Researcher: This site on bacterial elongation factor Tu mixes exposed strands and glycine-rich loops with arginines and glutamates. How does a nanobody cover the nonpolar parts while satisfying the charges and backbone around them?

The target sequence is: MLRGTKREEVERGQVLAKPGSITPHTHFTGEVYVLSKEEGGRHTPFFNNYRPQFYFRTTDVTGAIELPKDKEMVMPGDNVTITVKLIAPIAMEEGLRFAIREGGRTVGAGVVSKIIE

The starting nanobody is: QVQLVESGGGSVQAGGSLRLSCVASGDTDSVNEFGWFRQAPGKEREGVAALDTGSGSTYYADSVKGRFTVSLDNAKNTVYLQMNSLKPEDTALYYCAALVFSYDSSGRLKLKRYWGQGTQVTVSA

This is the structural model for those sequences.
């Protein structure tokens, strides 16, 4: 209980967020790691307006990526903060993990860091 | 920190079935996703199927959906790929993979995918 750390309990049995507190959103900031080619990711960089699939729980939804102003491109193997605009709303909250998929494979993963709307 | 050993590959006629196995060892409790990839000669490695260890959700490439099933036996640390209704285009070297999430001291997400050596599947017309 006390020892099992709050964040661990959050994932393994239950979590900080109560059921029903997650609401649908389309616009958020995520902290992302982009897999390298050797890790099974992309073999080329991506740029502003890259539109991969975002996988939340059991649902894929397309979203457009906006890169930070000082970042022209993202290389495989980078950590990056991105802003995402989904084409359809998804129930989410800060801390929600997601995968980034392209061509039926995971090419990156992230955590929702800020919900914009 | 995760080792993966595939087995169960072989030759089969179109329409047949095969079951691949992947035994995981090492820090297996840290694995967030097990997956199967394949690579045919002259082609890029592609994802085939994956299983999220937390939720149990499974994912498939469109080309194999409905024919392949990924599963996990936690007691044996073994990931399976059941391949049914095999086609010549499924011929490839099949790799088991384990995806591990971690966080660096700054709290930034890091991922690493560990790979097996691969097991060959050949489907003849």

Modeller: Every structure and outcome here is a model's prediction, plausible but untested. Numbering runs sequentially along each chain, with no antibody scheme. At the start, the binder's CDR3 makes most of the contacts, from the target's Tyr33 and Leu35 across to its Arg97 and Ala109. Each design is compared with the incumbent, the best so far, and edits always name binder residues.

Researcher: What happens with Leu99→Asp, Phe101→Asp, Lys110→Val and Leu111→Asn?

Modeller: Predicted binding is weaker, and no reliable pose emerges. The original residues cover the target's Thr106, Arg97, Ala109, Tyr33 and Leu35, and the lysine hydrogen-bonds to its Asn79. Burying small polar groups there may be costly, but the edits cannot be separated.

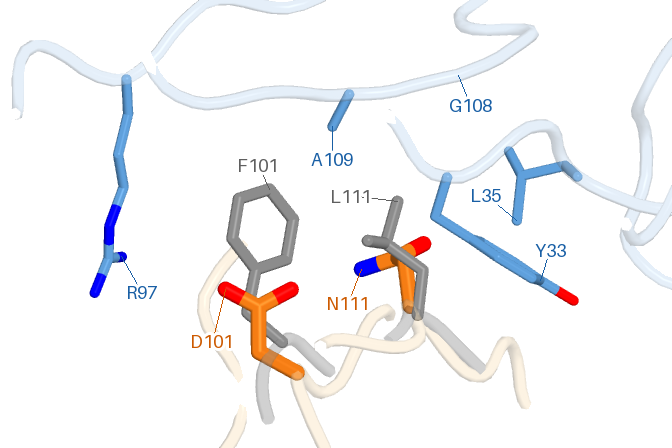
Leu111→Asn and Phe101→Asp, overlaid on the earlier pose near target Tyr33, Leu35 and Arg97, with old side chains gray, new ones orange and target residues blue. These views use one predicted model apiece and draw its polar contacts as dashes; a bond that most other predictions lack is treated as absent in the text.

Researcher: And Leu99→Arg with Leu111→Phe?

Modeller: The pair underperforms in silico, leaving the pose uncertain. Binder Leu99 normally rests on target Thr106, and Leu111 against the target's Tyr33, Leu35 and Ala109. Both replacements are larger, so crowding is possible, and the arginine adds charge to an already basic neighbourhood.

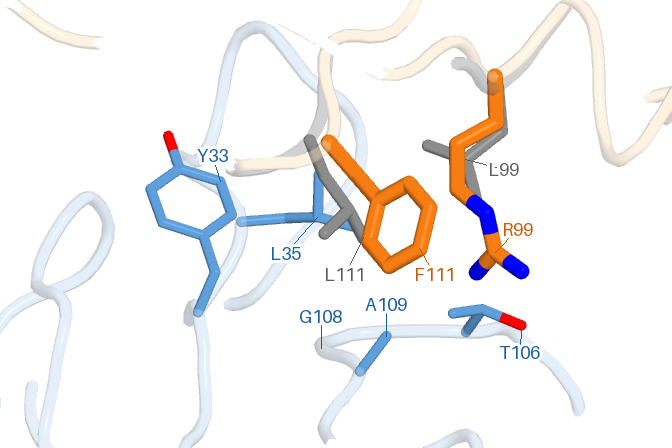
Leu111→Phe and Leu99→Arg, overlaid on the earlier pose near target Tyr33, Leu35 and Thr106.

Researcher: What about Arg108→Leu and Leu109→Ala?

Modeller: Together they are predicted to be harmful, with no dependable placement. The binder's Arg108 only grazes target Asn79, whereas its Leu109 lies over target Ala109 and Gly110. Such small residues leave a surface that a partner must reach in to cover, and alanine may fall short.

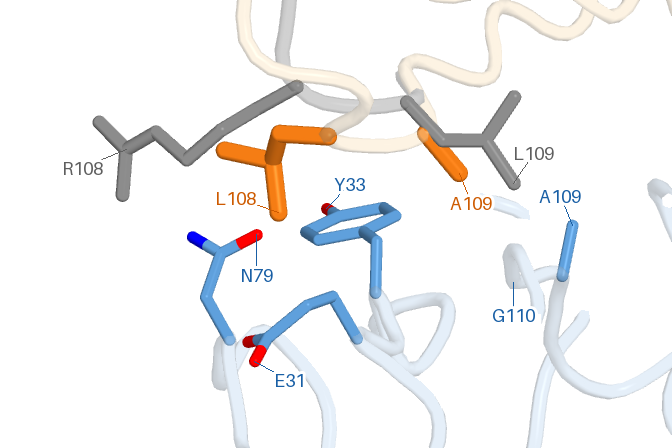
Leu109→Ala and Arg108→Leu near target Asn79, Ala109 and Gly110.

Researcher: How do Phe101→Tyr and Leu111→Asp fare?

Modeller: Predicted binding is reduced, and the pose is unresolved. Tyrosine preserves the ring that meets target Arg97. Aspartate would put a charge against target Leu35 and Ala109, where little could replace its water. That makes it the likelier culprit, although neither edit appears alone.

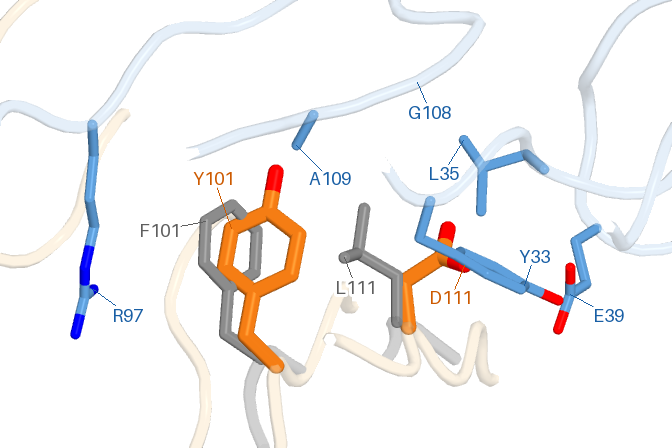
Phe101→Tyr and Leu111→Asp, overlaid on the earlier pose near target Tyr33, Leu35 and Arg97.

Researcher: What do Phe101→Glu and Leu109→Ile do?

Modeller: Predicted binding is much stronger, and this becomes the incumbent. Where phenylalanine simply lay against target Arg97 and Ala109, glutamate keeps the arginine contact and adds a salt bridge. Isoleucine retains the backbone hydrogen bond to target Asn79, still covers the target's Ala109 and Gly110, and also reaches its Val32. Charge pairing and closer packing could both contribute, so the credit belongs to the pair.

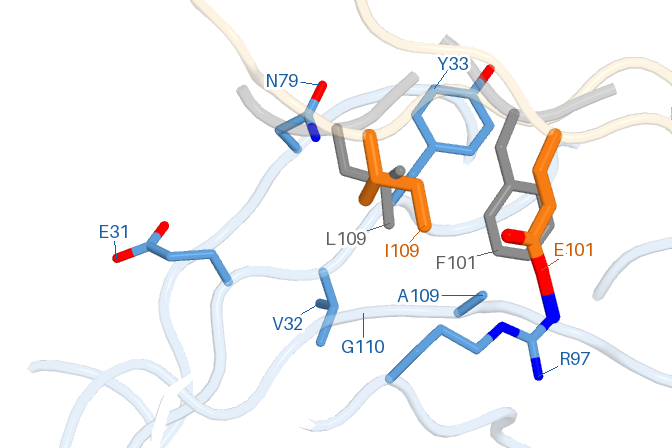
Leu109→Ile and Phe101→Glu near target Val32, Asn79, Arg97 and Ala109.

Researcher: What about Tyr59→Asn, in CDR2?

Modeller: It outperforms the incumbent in silico and is carried forward. The tyrosine touches the target's Tyr55 and Asp60 and hydrogen-bonds to its Arg101. Asparagine instead lies against that arginine and target Gly103, bonding to the backbone of target Glu102. Next door, binder Tyr60 gains a backbone-to-backbone hydrogen bond with target Gly104. A shorter polar side chain may let CDR2 settle closer to this loop.

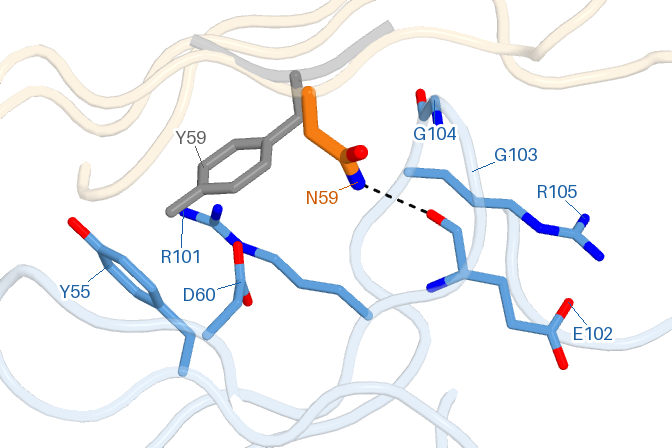
Tyr59→Asn near target Tyr55, Arg101, Glu102 and Gly103.

Researcher: Suppose we combine Asn59→Ser, Ile109→Thr, Leu111→Val and Arg113→Phe?

Modeller: Predicted binding is far weaker, without a credible pose. Binder Arg113 hydrogen-bonds to the backbone of target Glu39 and Thr106, which a phenylalanine side chain cannot do. The other edits shorten residues that touch the target, so several losses may add up.

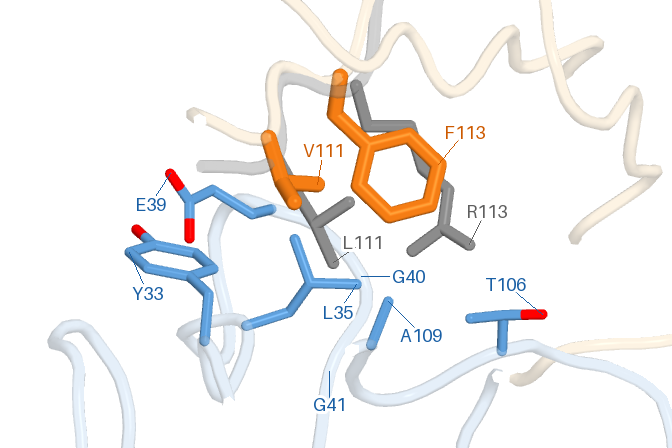
Leu111→Val and Arg113→Phe, overlaid on the earlier pose near target Leu35, Glu39 and Thr106.

Researcher: And Ala50→His, Gly54→Ala, Ser102→Gly and Leu111→Pro?

Modeller: Predicted binding is improved, making this the incumbent. Histidine lies against target Gly104 and Arg105, where alanine only skimmed the glycine. Proline keeps the leucine's contacts with target Leu35 and Ala109 but gives up the target's Tyr33 and Gly108. Binder Ala54 makes only glancing contact, and position 102 has no lasting contact either way.

Elsewhere, binder Glu33 engages target Arg105 and the backbone of Thr106, and binder Asp52 bonds to target Tyr55, while binder Asn59 loses its bond to target Glu102. This design alone cannot apportion the gain.

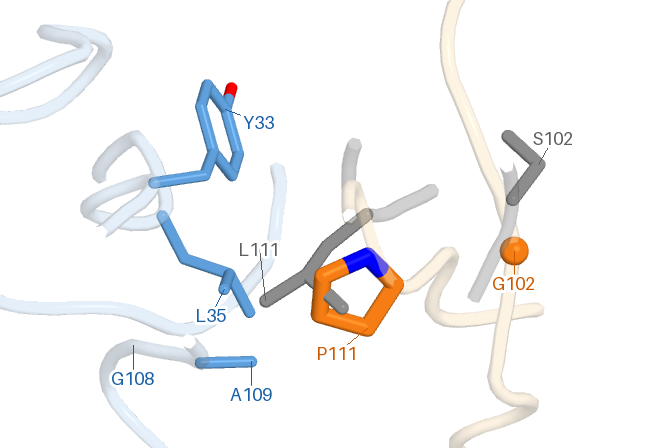
Leu111→Pro and Ser102→Gly near target Tyr33, Leu35 and Ala109.

Researcher: How about Arg108→Pro and Lys110→Phe?

Modeller: This design underperforms in silico. The arginine's faint contact with target Asn79 and the lysine's packing against target Tyr33 disappear, and neither replacement finds a steady partner. Binder Tyr103 also loses its hydrogen bond to target Arg97. New contacts with target Arg3 suggest that the binder shifts, perhaps because CDR3 changes shape.

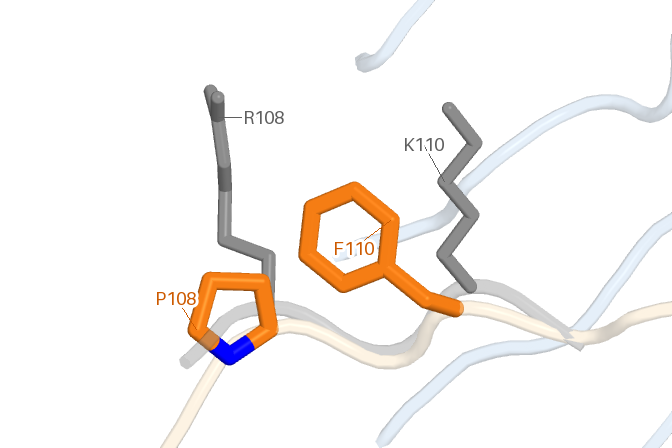
Lys110→Phe and Arg108→Pro, with the old binder overlaid on the new pose and no target residue near enough to draw.

Researcher: What does Asp52→Gly do on its own?

Modeller: It is predicted to be harmless, with binding about the same, so the incumbent keeps its aspartate. That residue hydrogen-bonds to target Tyr55 and forms a salt bridge with target Arg101, while glycine makes no lasting contact. The contacts do not explain the tie. Possibly these bonds only just repay the cost of shedding water.

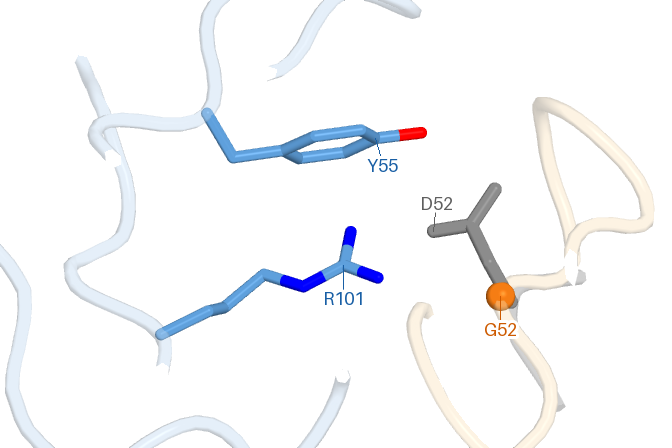
Asp52→Gly near target Tyr55 and Arg101.

Researcher: What about His50→Ala with Tyr103→Phe?

Modeller: Predicted binding is weaker. Alanine only brushes target Gly104 and Arg105, which the histidine covers. Phenylalanine still touches target Arg97 but lacks the hydroxyl that bonded to it. Binder Glu33 also loses its packing against target Arg105.

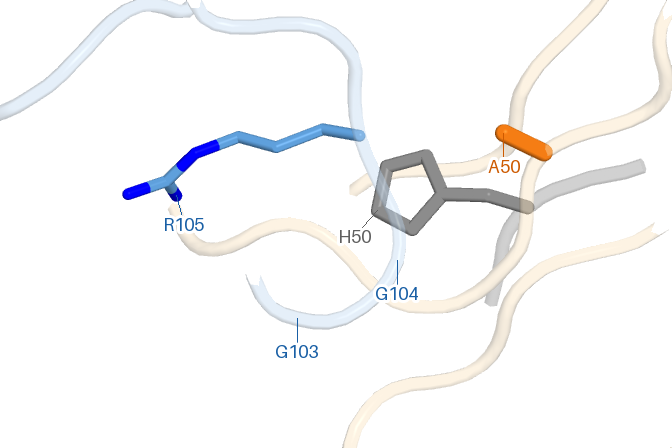
His50→Ala near target Gly103, Gly104 and Arg105.

Researcher: And His50→Ala alone?

Modeller: It too is predicted to be harmful. Contact with target Gly104 and Arg105 fades again, and binder Glu33 loses both its packing on that arginine and its bond to the backbone of target Thr106. The histidine therefore matters, probably by filling space against the loop and steadying its neighbours. Since this edit suffices for a loss, the cost of Tyr103→Phe remains unclear.

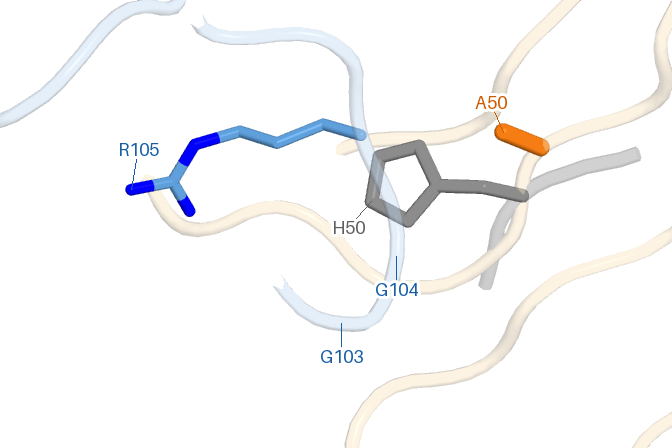
His50→Ala as a single edit, near target Gly104 and Arg105.

Researcher: How do Asn59→Leu and Lys110→Trp compare?

Modeller: Predicted binding drops sharply, and no convincing pose remains. In the incumbent, binder Asn59 sits against target Gly103 and Gly104, whose exposed backbone may suit an amide better than a hydrocarbon. Tryptophan might also be too bulky where the lysine lies along target Tyr33. Either could be responsible.

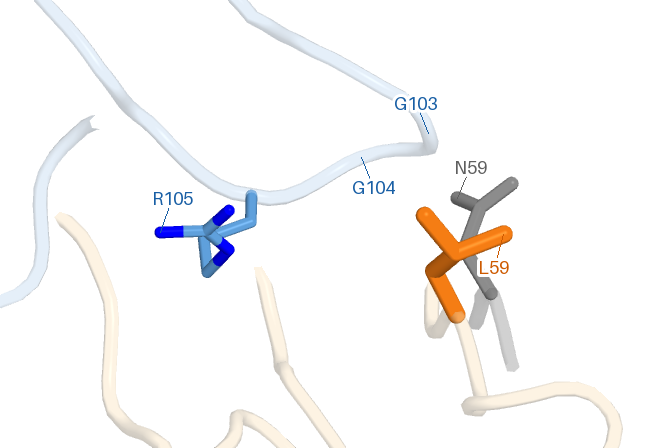
Asn59→Leu near target Gly103, Gly104 and Arg105.

Researcher: What happens with Asn59→Tyr and Pro111→Leu?

Modeller: Restoring these starting residues makes predicted binding much weaker. Local contacts do not explain it: tyrosine still meets target Gly103 and Gly104, and leucine regains target Tyr33 and Gly108. Farther away, however, binder Glu33 loses target Arg105, binder Tyr103 loses its bond to target Arg97, and binder Arg113 leaves target Gly40. The larger residues may disturb how the whole binder sits.

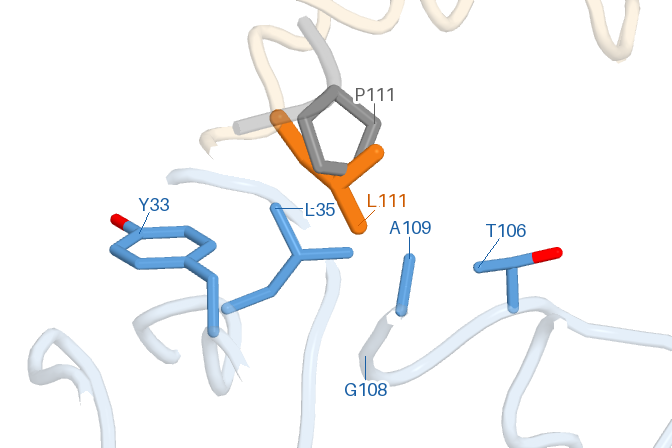
Pro111→Leu near target Tyr33, Leu35 and Ala109.

Researcher: And Asn59→Arg with Arg113→Tyr?

Modeller: The design underperforms badly in silico and has no trustworthy pose. Arginine at binder position 59 would approach a loop flanked by target Arg101 and Arg105, inviting repulsion. Tyrosine is unlikely to reproduce binder Arg113's bonds to the backbone of target Glu39 and Thr106. The two effects are not separated.

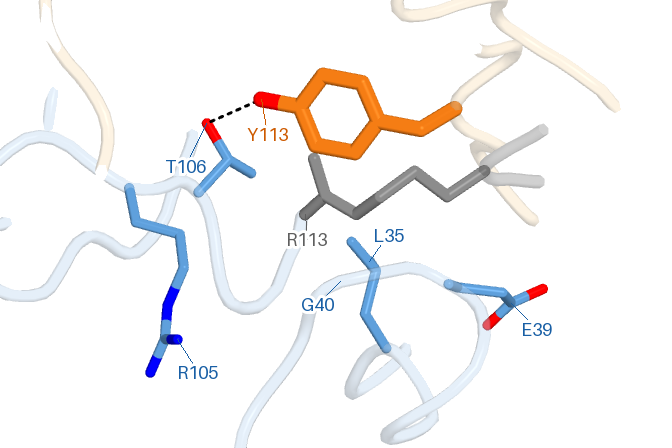
Arg113→Tyr near target Glu39, Gly40 and Thr106.

Researcher: What about Glu33→Asp, Asp52→Pro, Ala54→Arg and Ile109→Phe?

Modeller: They are predicted to be very harmful, and the binder cannot be placed with confidence. Aspartate may be too short to keep the glutamate's bonds to target Thr106, and phenylalanine too large for the isoleucine's place against target Arg97, Ala109 and Gly110. Proline could distort CDR2, while arginine adds charge near target Tyr55. No single cause can be assigned.

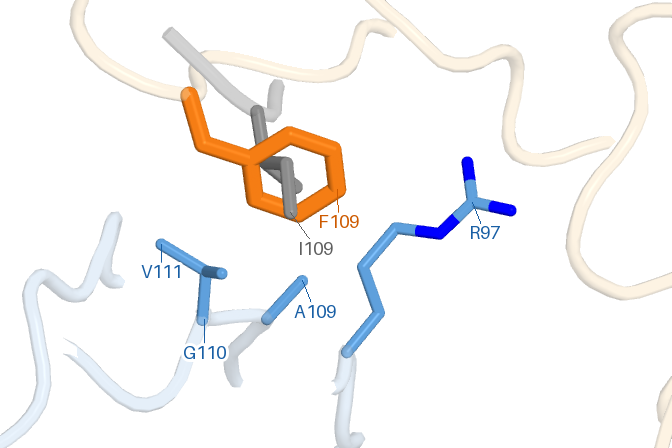
Ile109→Phe near target Arg97, Ala109 and Gly110.

Researcher: Which design comes out best overall?

Modeller: The incumbent carrying Ala50→His, Gly54→Ala, Tyr59→Asn, Phe101→Glu, Ser102→Gly, Leu109→Ile and Leu111→Pro. Its predicted binding is far stronger than the starting nanobody's, and its interface is modelled with confidence.

Its sequence is: QVQLVESGGGSVQAGGSLRLSCVASGDTDSVNEFGWFRQAPGKEREGVAHLDTASGSTNYADSVKGRFTVSLDNAKNTVYLQMNSLKPEDTALYYCAALVEGYDSSGRIKPKRYWGQGTQVTVSA

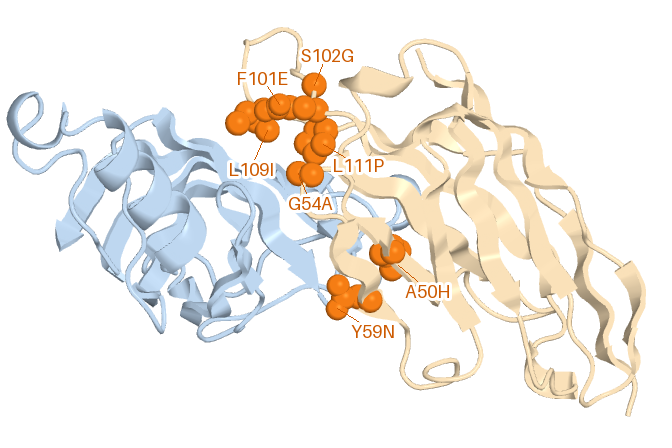
The final complex, with the target pale blue, the binder pale orange and side chains that differ from the start as orange spheres.

Researcher: So what does this target want from a binder?

Modeller: The predictions favor a close fit to the target loop from Gly103 to Arg105, with histidine at binder position 50 and a compact, polar asparagine at 59. Those choices have support from single edits. Evidence from combined edits favors glutamate at binder position 101, pairing with target Arg97, and modest nonpolar residues at 109 and 111, isoleucine and proline, over the target's Leu35, Ala109 and Gly110.

The favored model also keeps binder Glu33 and Arg113 bonded to target backbone, binder Tyr103 bonded to target Arg97, and binder Lys110 along target Tyr33. The salt bridge from binder Asp52 appears dispensable, so a visible contact need not add predicted affinity.

On the binder, the predictions argue against shrinking His50. More tentatively, because those edits come in groups, they disfavor large or hydrophobic residues at 59, polar ones at 111, and aromatic rings at 109, 110, 111 or 113.